Biochemist: The target is the DUF2218 domain-containing protein from Sedimenticola thiotaurini: MMTVTHIATGTGDIYLKKLCHYFARQVPATYSGTKARIEFPFAPCYIDIDQRQMKISIETDNQDALTEAENRLTEQLARLTQQDASTIRWVRSEPL

The starting binder is this nanobody, numbered sequentially along its chain: QVQLQESGGGLVQPGGSLRLSCAASGSTSGIATMGWYRQDPGKGRELVALIGPKGLPFYAGSVKGRFTISRDNAKNTVYLEMSSLKPEDTAVYYCNARALIGPFPAERFWGQGTQVTVSS

The predicted pose of the binder on its target:
Amino acid sequence: MMTVTHIATGTGDIYLKKLCHYFARQVPATYSGTKARIEFPFAPCYIDIDQRQMKISIETDNQDALTEAENRLTEQLARLTQQDASTIRWVRSEPL
Amino acid sequence: QVQLQESGGGLVQPGGSLRLSCAASGSTSGIATMGWYRQDPGKGRELVALIGPKGLPFYAGSVKGRFTISRDNAKNTVYLEMSSLKPEDTAVYYCNARALIGPFPAERFWGQGTQVTVSS
Repeated sequence: MMTVTHIATGTGDIYLKKLCHYFARQVPATYSGTKARIEFPFAPCYIDIDQRQMKISIETDNQDALTEAENRLTEQLARLTQQDASTIRWVRSEPL
Repeated sequence: QVQLQESGGGLVQPGGSLRLSCAASGSTSGIATMGWYRQDPGKGRELVALIGPKGLPFYAGSVKGRFTISRDNAKNTVYLEMSSLKPEDTAVYYCNARALIGPFPAERFWGQGTQVTVSS
């Protein structure tokens, strides 16, 4: 199962690096160019950015793990973007 | 390639304890997450517990408070301490490792499984 959020931003490169730096204290987190990976043990997280948005996707085989990953990322995204957590929306799907 | 070898399964009475071990060998430098899944006959594999390379654990709700996962990175080994065992914990327990190959994608490796039976 998968979940995805899109954050409209022109500064996705800054957010990508800050997210990786923050989570690297507890989990492997790496980036290269416009892509990043944060390896939560329960849910690997993938970040892709372009000029207008940052896409964050999470893939796991456990629904509670998916919720925990969404919550951890939403908390940090709200801090970085200075938005309410409620404006960050995740869309869940099964893998194709 | 990573090879995983489980040990420590067996028969135990309800309320009893077991310790599972899983040692990784081969190309182990890229292993990030290690952990345990279990499978009942006729069902899919169910997540039990996971642990990251820096010791961050995750537990399925059904085992939280009863099972403890730990890891020894020097030995490339993950452990599952199971206590207060119930008949519903009866399953084949599979070791799992997830290796990182650059930022994308990740490979998953599985052990052959060890039987845990909780019965009077």

Structural biologist: Every structure and effect here comes from a computed prediction, not a measurement.

Biochemist: The first round is K54H, in the binder's CDR2. The lysine hydrogen-bonds to the backbone of target A24 and rests against Q26. How would this change engagement?

Structural biologist: Predicted engagement weakens, so the starting design remains the parent. The variant has no reliable placement on the target. Histidine may be too short and stiff to reach the backbone there.

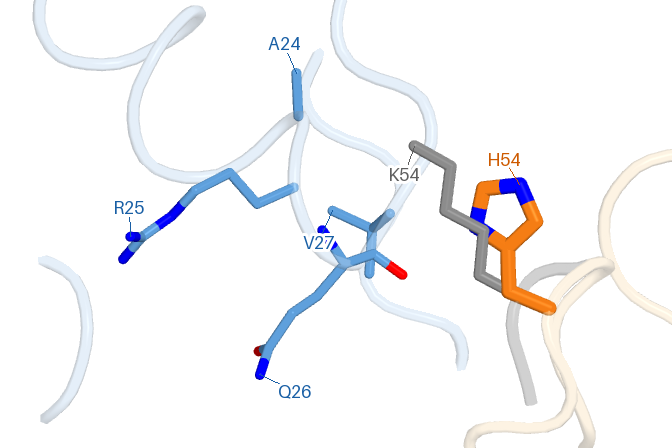
K54H beside target A24, R25, Q26 and V27, with the old side chain gray, the new one orange and target residues blue. Here and below, any dashes link polar atoms that lie close in one sampled model; the discussion ignores those that don't recur across predictions.

Biochemist: In CDR3, R98 forms a salt bridge with target E39 and touches P44, close to the like charge of target R37. Does R98Y leave binding unchanged?

Structural biologist: No, predicted binding goes down, and we keep arginine. The docking becomes uncertain. Losing the salt bridge probably costs more than relieving any repulsion gains.

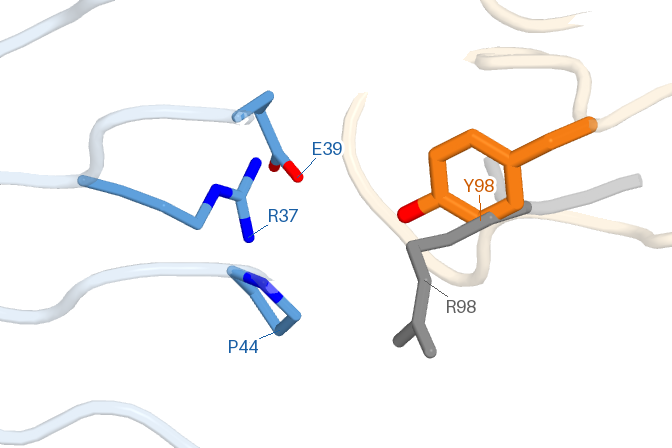
R98Y with target R37, E39 and P44.

Biochemist: F58, in CDR2, lies against target F42 and the helix residues A65 and E68. Is F58Q likely to hurt the interaction?

Structural biologist: Yes, it likely does, and the parent stands. No dependable pose emerges. A polar amide is presumably a poor substitute for a ring that covers F42 and A65.

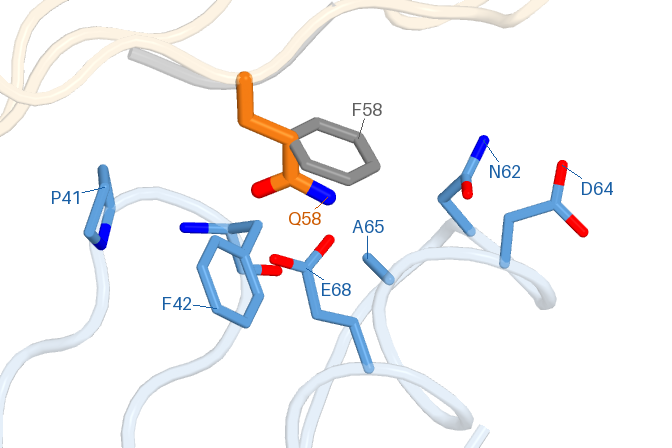
F58Q laid onto the parent's pose, with target P41, F42, N62, D64, A65 and E68.

Biochemist: L50, also in CDR2, sits on the target's P41 and F42 loop. Does L50V undermine what the parent does well?

Structural biologist: No, it is predicted to build on it, and this becomes the parent. Valine touches the same two residues, so the contacts alone don't explain the gain. Perhaps a smaller hydrophobic side chain fits more comfortably.

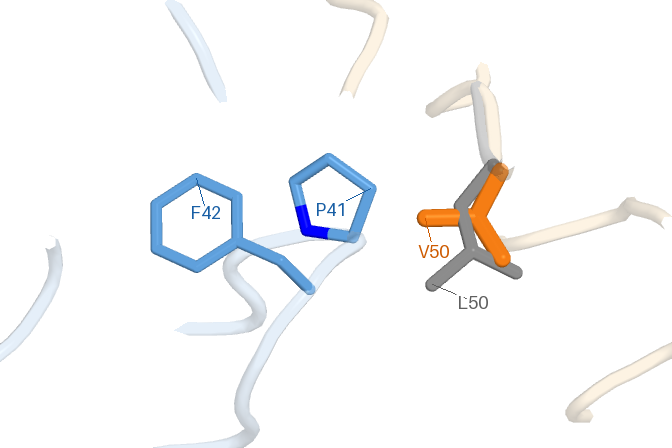
L50V with target P41 and F42.

Biochemist: R108, in CDR3, makes a salt bridge with target D61. Does R108K push affinity up or down?

Structural biologist: Neither, by the prediction, so arginine stays. Lysine keeps the charge but makes no consistent contact with the target, which suggests this bridge contributes little.

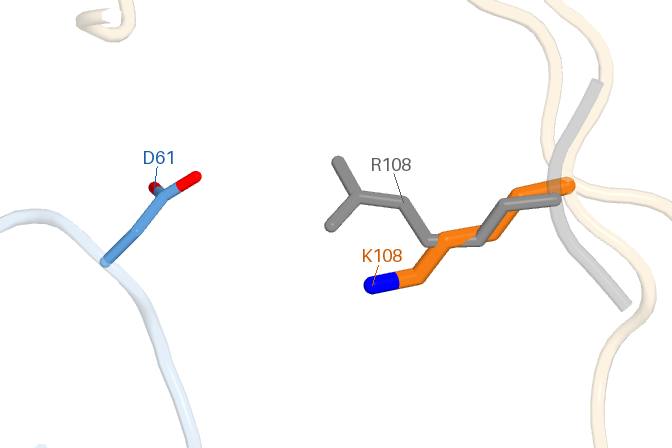
R108K with target D61.

Biochemist: I51, in CDR2, only grazes target P41. What happens to affinity with I51F?

Structural biologist: Predicted affinity falls sharply, and the mutation is dropped. The binder has no convincing pose. So slight a contact can't explain that, but this position usually faces into a nanobody's fold, where a bulky ring could distort CDR2.

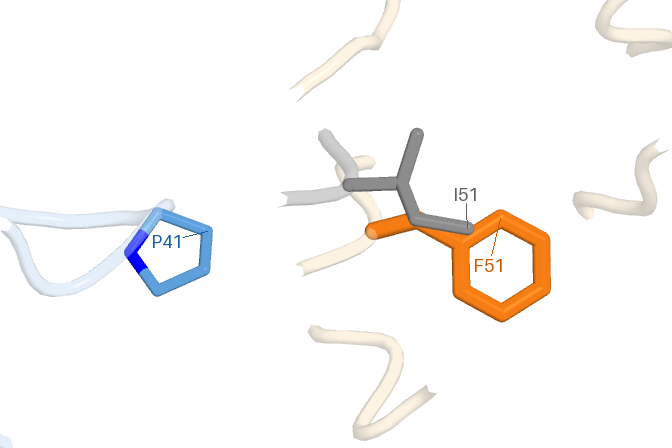
I51F with target P41.

Biochemist: In the current parent, R98 pairs with target E39 and hydrogen-bonds to the backbone of F40 and P41. How would R98F change engagement?

Structural biologist: It greatly weakens modelled engagement and leaves the placement unresolved, so the parent stands. Phenylalanine offers neither a charge nor a side-chain hydrogen-bond donor, and this polar site appears to need them.

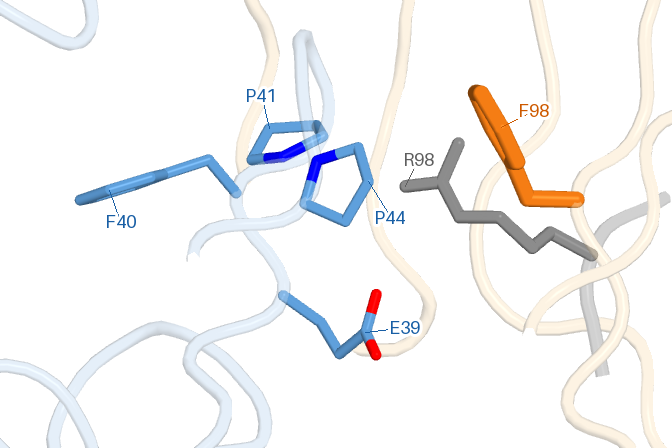
R98F with target E39, F40, P41 and P44.

Biochemist: The binder's F58 now contacts target F42, D64 and A65. Does F58A leave binding unchanged?

Structural biologist: No, computed binding drops steeply, and we keep phenylalanine. There is no trustworthy pose. A methyl group probably leaves most of the space between the target's loop and helix unfilled.

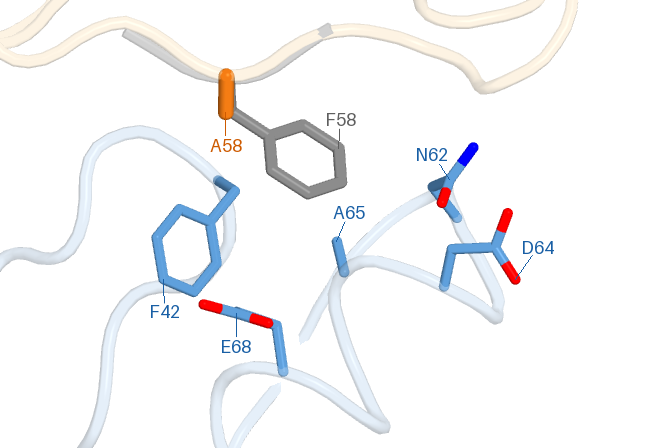
F58A laid onto the parent's pose, with target F42, N62, D64, A65 and E68.

Biochemist: A32, in CDR1, just brushes target P28 and E39. Is A32P likely to hurt?

Structural biologist: Yes, the predicted interaction suffers, so alanine stays. Proline makes no lasting target contact. Binder G61 gains a backbone hydrogen bond to target D64, but binder L100 loses its packing on target R37. Constraining CDR1 may disturb the neighboring CDR3.

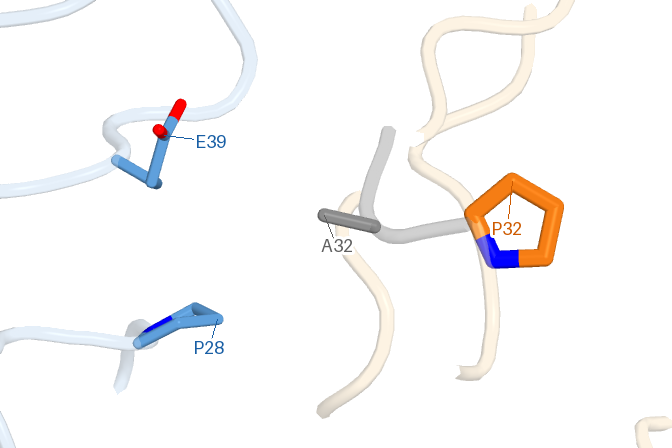
A32P with target P28 and E39.

Biochemist: Next is R98S, replacing the arginine that holds target E39 and the F40 and P41 backbone. Does it undermine the parent?

Structural biologist: Yes, predicted binding is weaker, and it isn't kept. Serine hydrogen-bonds to E39 but cannot form a salt bridge. Further along CDR3, P103 loses its backbone bond to target R37, and F104 comes off target Y46. With the aromatic replacements, this suggests that arginine's charge and reach both matter.

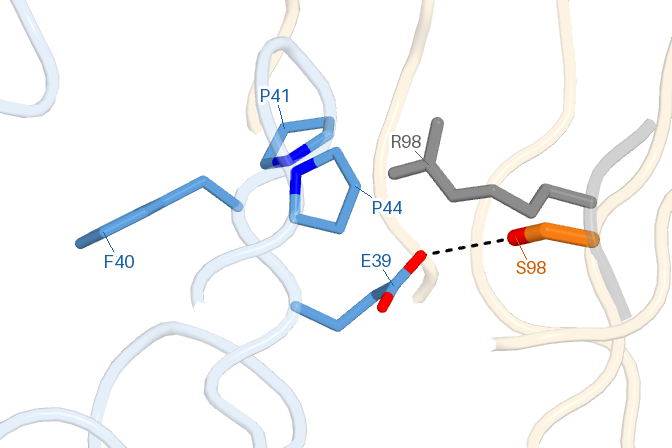
R98S with target E39, F40, P41 and P44.

Biochemist: F104, in CDR3, lies across the target's strand residues K35, A36, R37 and Y46. Does F104E move affinity up or down?

Structural biologist: Neither direction, the prediction suggests, so the parent is unchanged. The ring's packing disappears, and E104 makes a backbone hydrogen bond to R37 while binder P103 loses its own. Negative charge near K35 and R37 might offset the lost packing.

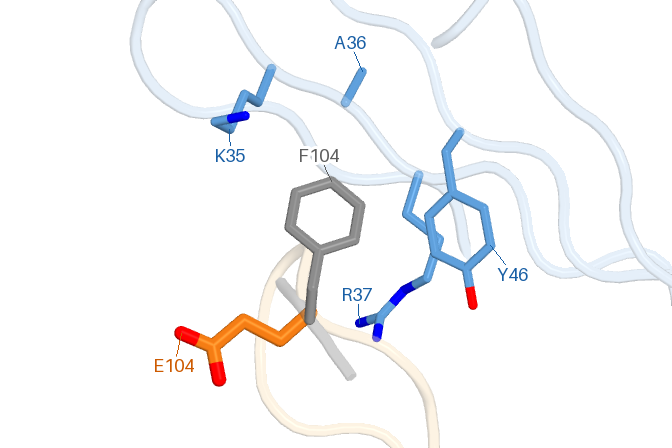
F104E with target K35, A36, R37 and Y46.

Biochemist: What happens to affinity with F58M, replacing the ring that sits on target F42, D64 and A65?

Structural biologist: Expected affinity falls a long way, and the mutation is set aside. The binder has no well-defined position. Hydrophobicity alone seems insufficient, perhaps because flexible methionine lacks the ring's broad, flat face.

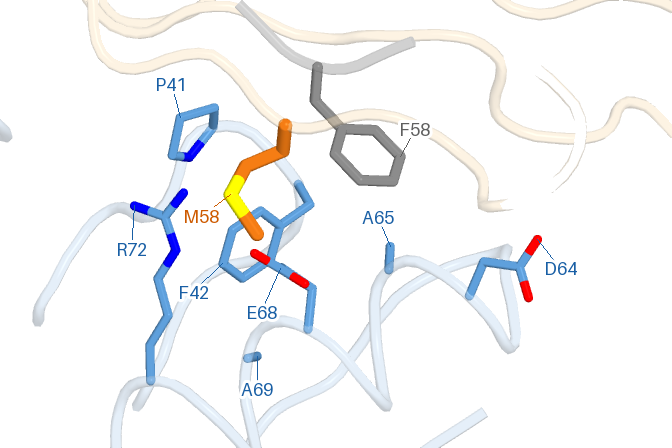
F58M with target P41, F42, D64, A65, E68, A69 and R72.

Biochemist: P103, in CDR3, makes a backbone hydrogen bond to target R37. How would P103L change engagement?

Structural biologist: It strengthens predicted engagement and joins L50V in the parent. Leucine lies against target T30, S32, K35, A36 and R37. Binder F104 now bonds to R37 through its backbone, though it leaves target Y46. The gain plausibly comes from a larger side chain covering the strands, helped by a freer backbone.

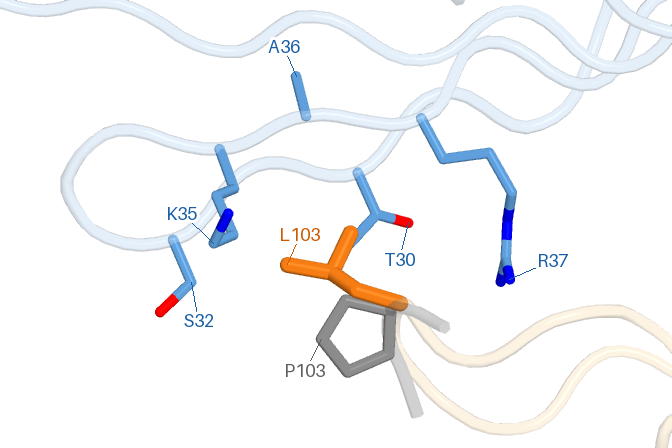
P103L with target T30, S32, K35, A36 and R37.

Biochemist: The binder's K54 still bonds to the backbone of target A24 and touches Q26. Does K54Q leave binding unchanged?

Structural biologist: Yes, it is about the same in the prediction, and lysine stays. Glutamine rests on target Q26 and V27 and hydrogen-bonds to the V27 backbone. Positive charge therefore looks dispensable. A flexible donor may be enough, which would fit histidine's poorer result.

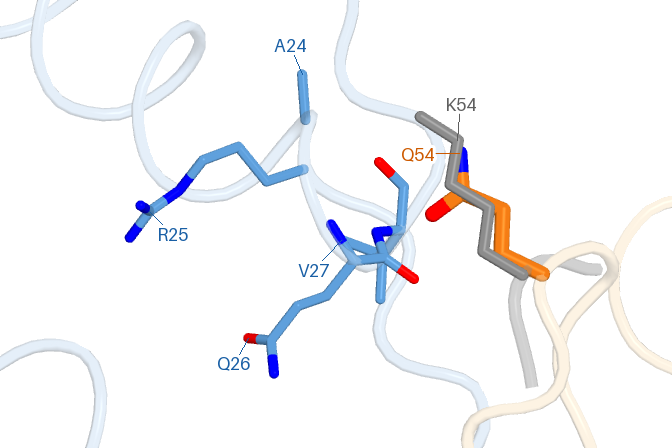
K54Q with target A24, R25, Q26 and V27.

Biochemist: P105, in CDR3, has only glancing contact with target R37 and Y46. Is P105G likely to hurt the interaction?

Structural biologist: No, it should help a great deal, and it is carried into the parent. G105 makes a backbone hydrogen bond to R37. Binder R98 gains packing on target E39 and a hydrogen bond to Y46. Binder L103 gives up its packing on K35, A36 and R37 but gains a backbone bond to target T30. Glycine adds flexibility and the backbone NH that proline lacks, probably letting the loop settle along the strands.

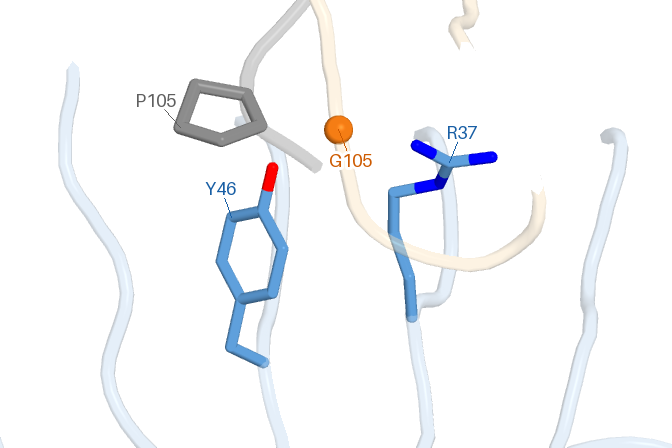
P105G with target R37 and Y46.

Biochemist: The binder's V50 rests on target P41 and F42. Does V50E undermine what the parent does well?

Structural biologist: Yes, severely in the prediction, so valine stays. Glutamate touches only P41, and the pose shifts. Framework Y37 loses its hydrogen bond and packing with target D61, and binder R98 loses its bond to Y46. Burying a charge against that nonpolar patch is the likely cost.

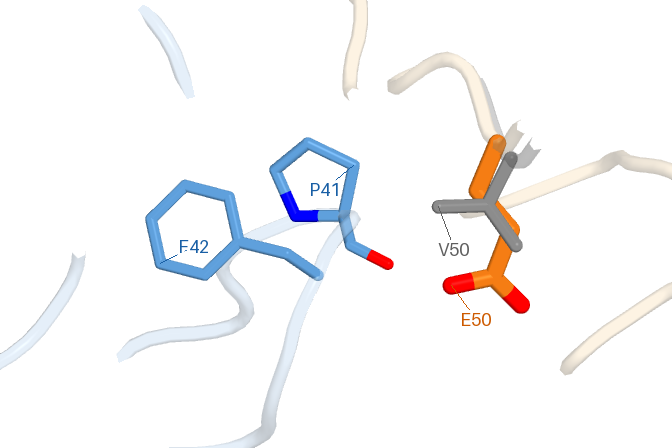
V50E with target P41 and F42.

Biochemist: R108K comes up on this newer parent, where the arginine still pairs with target D61. Does affinity go up or down?

Structural biologist: Predicted affinity stays about level, and the parent stands. Lysine hardly reaches D61, so the salt bridge again appears to be a minor contributor.

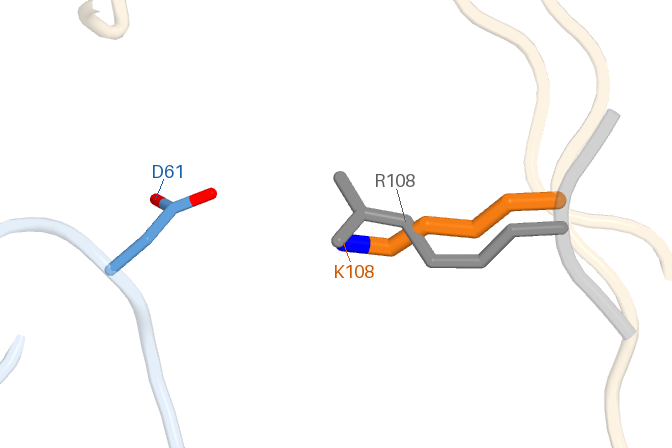
R108K with target D61.

Biochemist: The binder's F58 now contacts target F42, D64, A65 and E68. What happens to affinity with F58R?

Structural biologist: Computed affinity falls heavily, with no credible pose, and phenylalanine stays. Although D64 and E68 are acidic, any attraction apparently fails to make up for the ring's packing on F42 and A65.

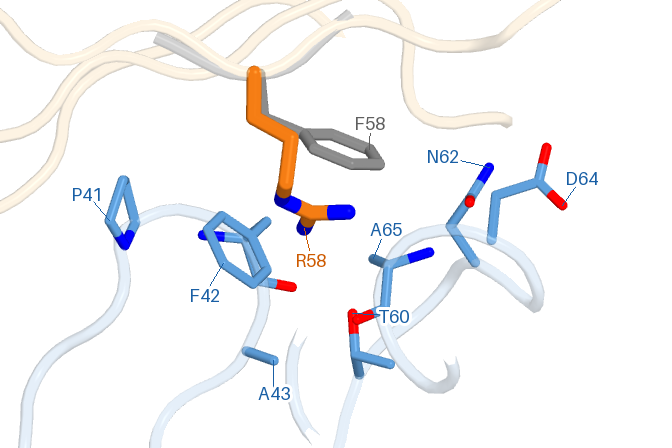
F58R laid onto the parent's pose, with target P41, F42, A43, T60, N62, D64 and A65.

Biochemist: Which design is best overall?

Structural biologist: L50V+P103L+P105G, which is predicted to bind far better than the start, with a confidently modelled interface. Its sequence is: QVQLQESGGGLVQPGGSLRLSCAASGSTSGIATMGWYRQDPGKGRELVAVIGPKGLPFYAGSVKGRFTISRDNAKNTVYLEMSSLKPEDTAVYYCNARALIGLFGAERFWGQGTQVTVSS

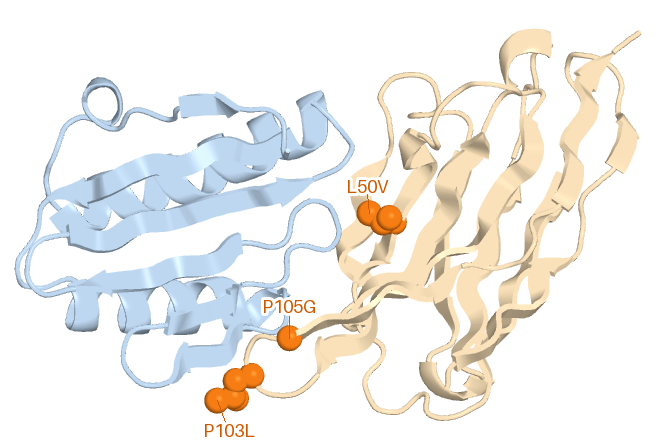
The whole final complex, with the target pale blue, the binder pale orange and the side chains that differ from the start as orange spheres.

Biochemist: What does this target want from a binder?

Structural biologist: The predictions favor nonpolar cover for the target's P41 and F42 loop: a compact hydrophobic residue at binder position 50 and phenylalanine at 58, with binder T33 and L56 also resting on P41. At binder 98 they favor arginine, reaching target E39 and Y46. Along the target's strands, they favor leucine at 103 and glycine at 105 over the prolines, giving a CDR3 whose backbone hydrogen-bonds to T30 and R37.

There is more latitude elsewhere in the binder. Position 54 takes lysine or glutamine, 108 takes arginine or lysine, and 104 tolerates glutamate, at least while both prolines are present. The predictions argue against glutamate at 50, histidine at 54, a bulky ring at 51, proline at 32, and every replacement tried for F58 or R98.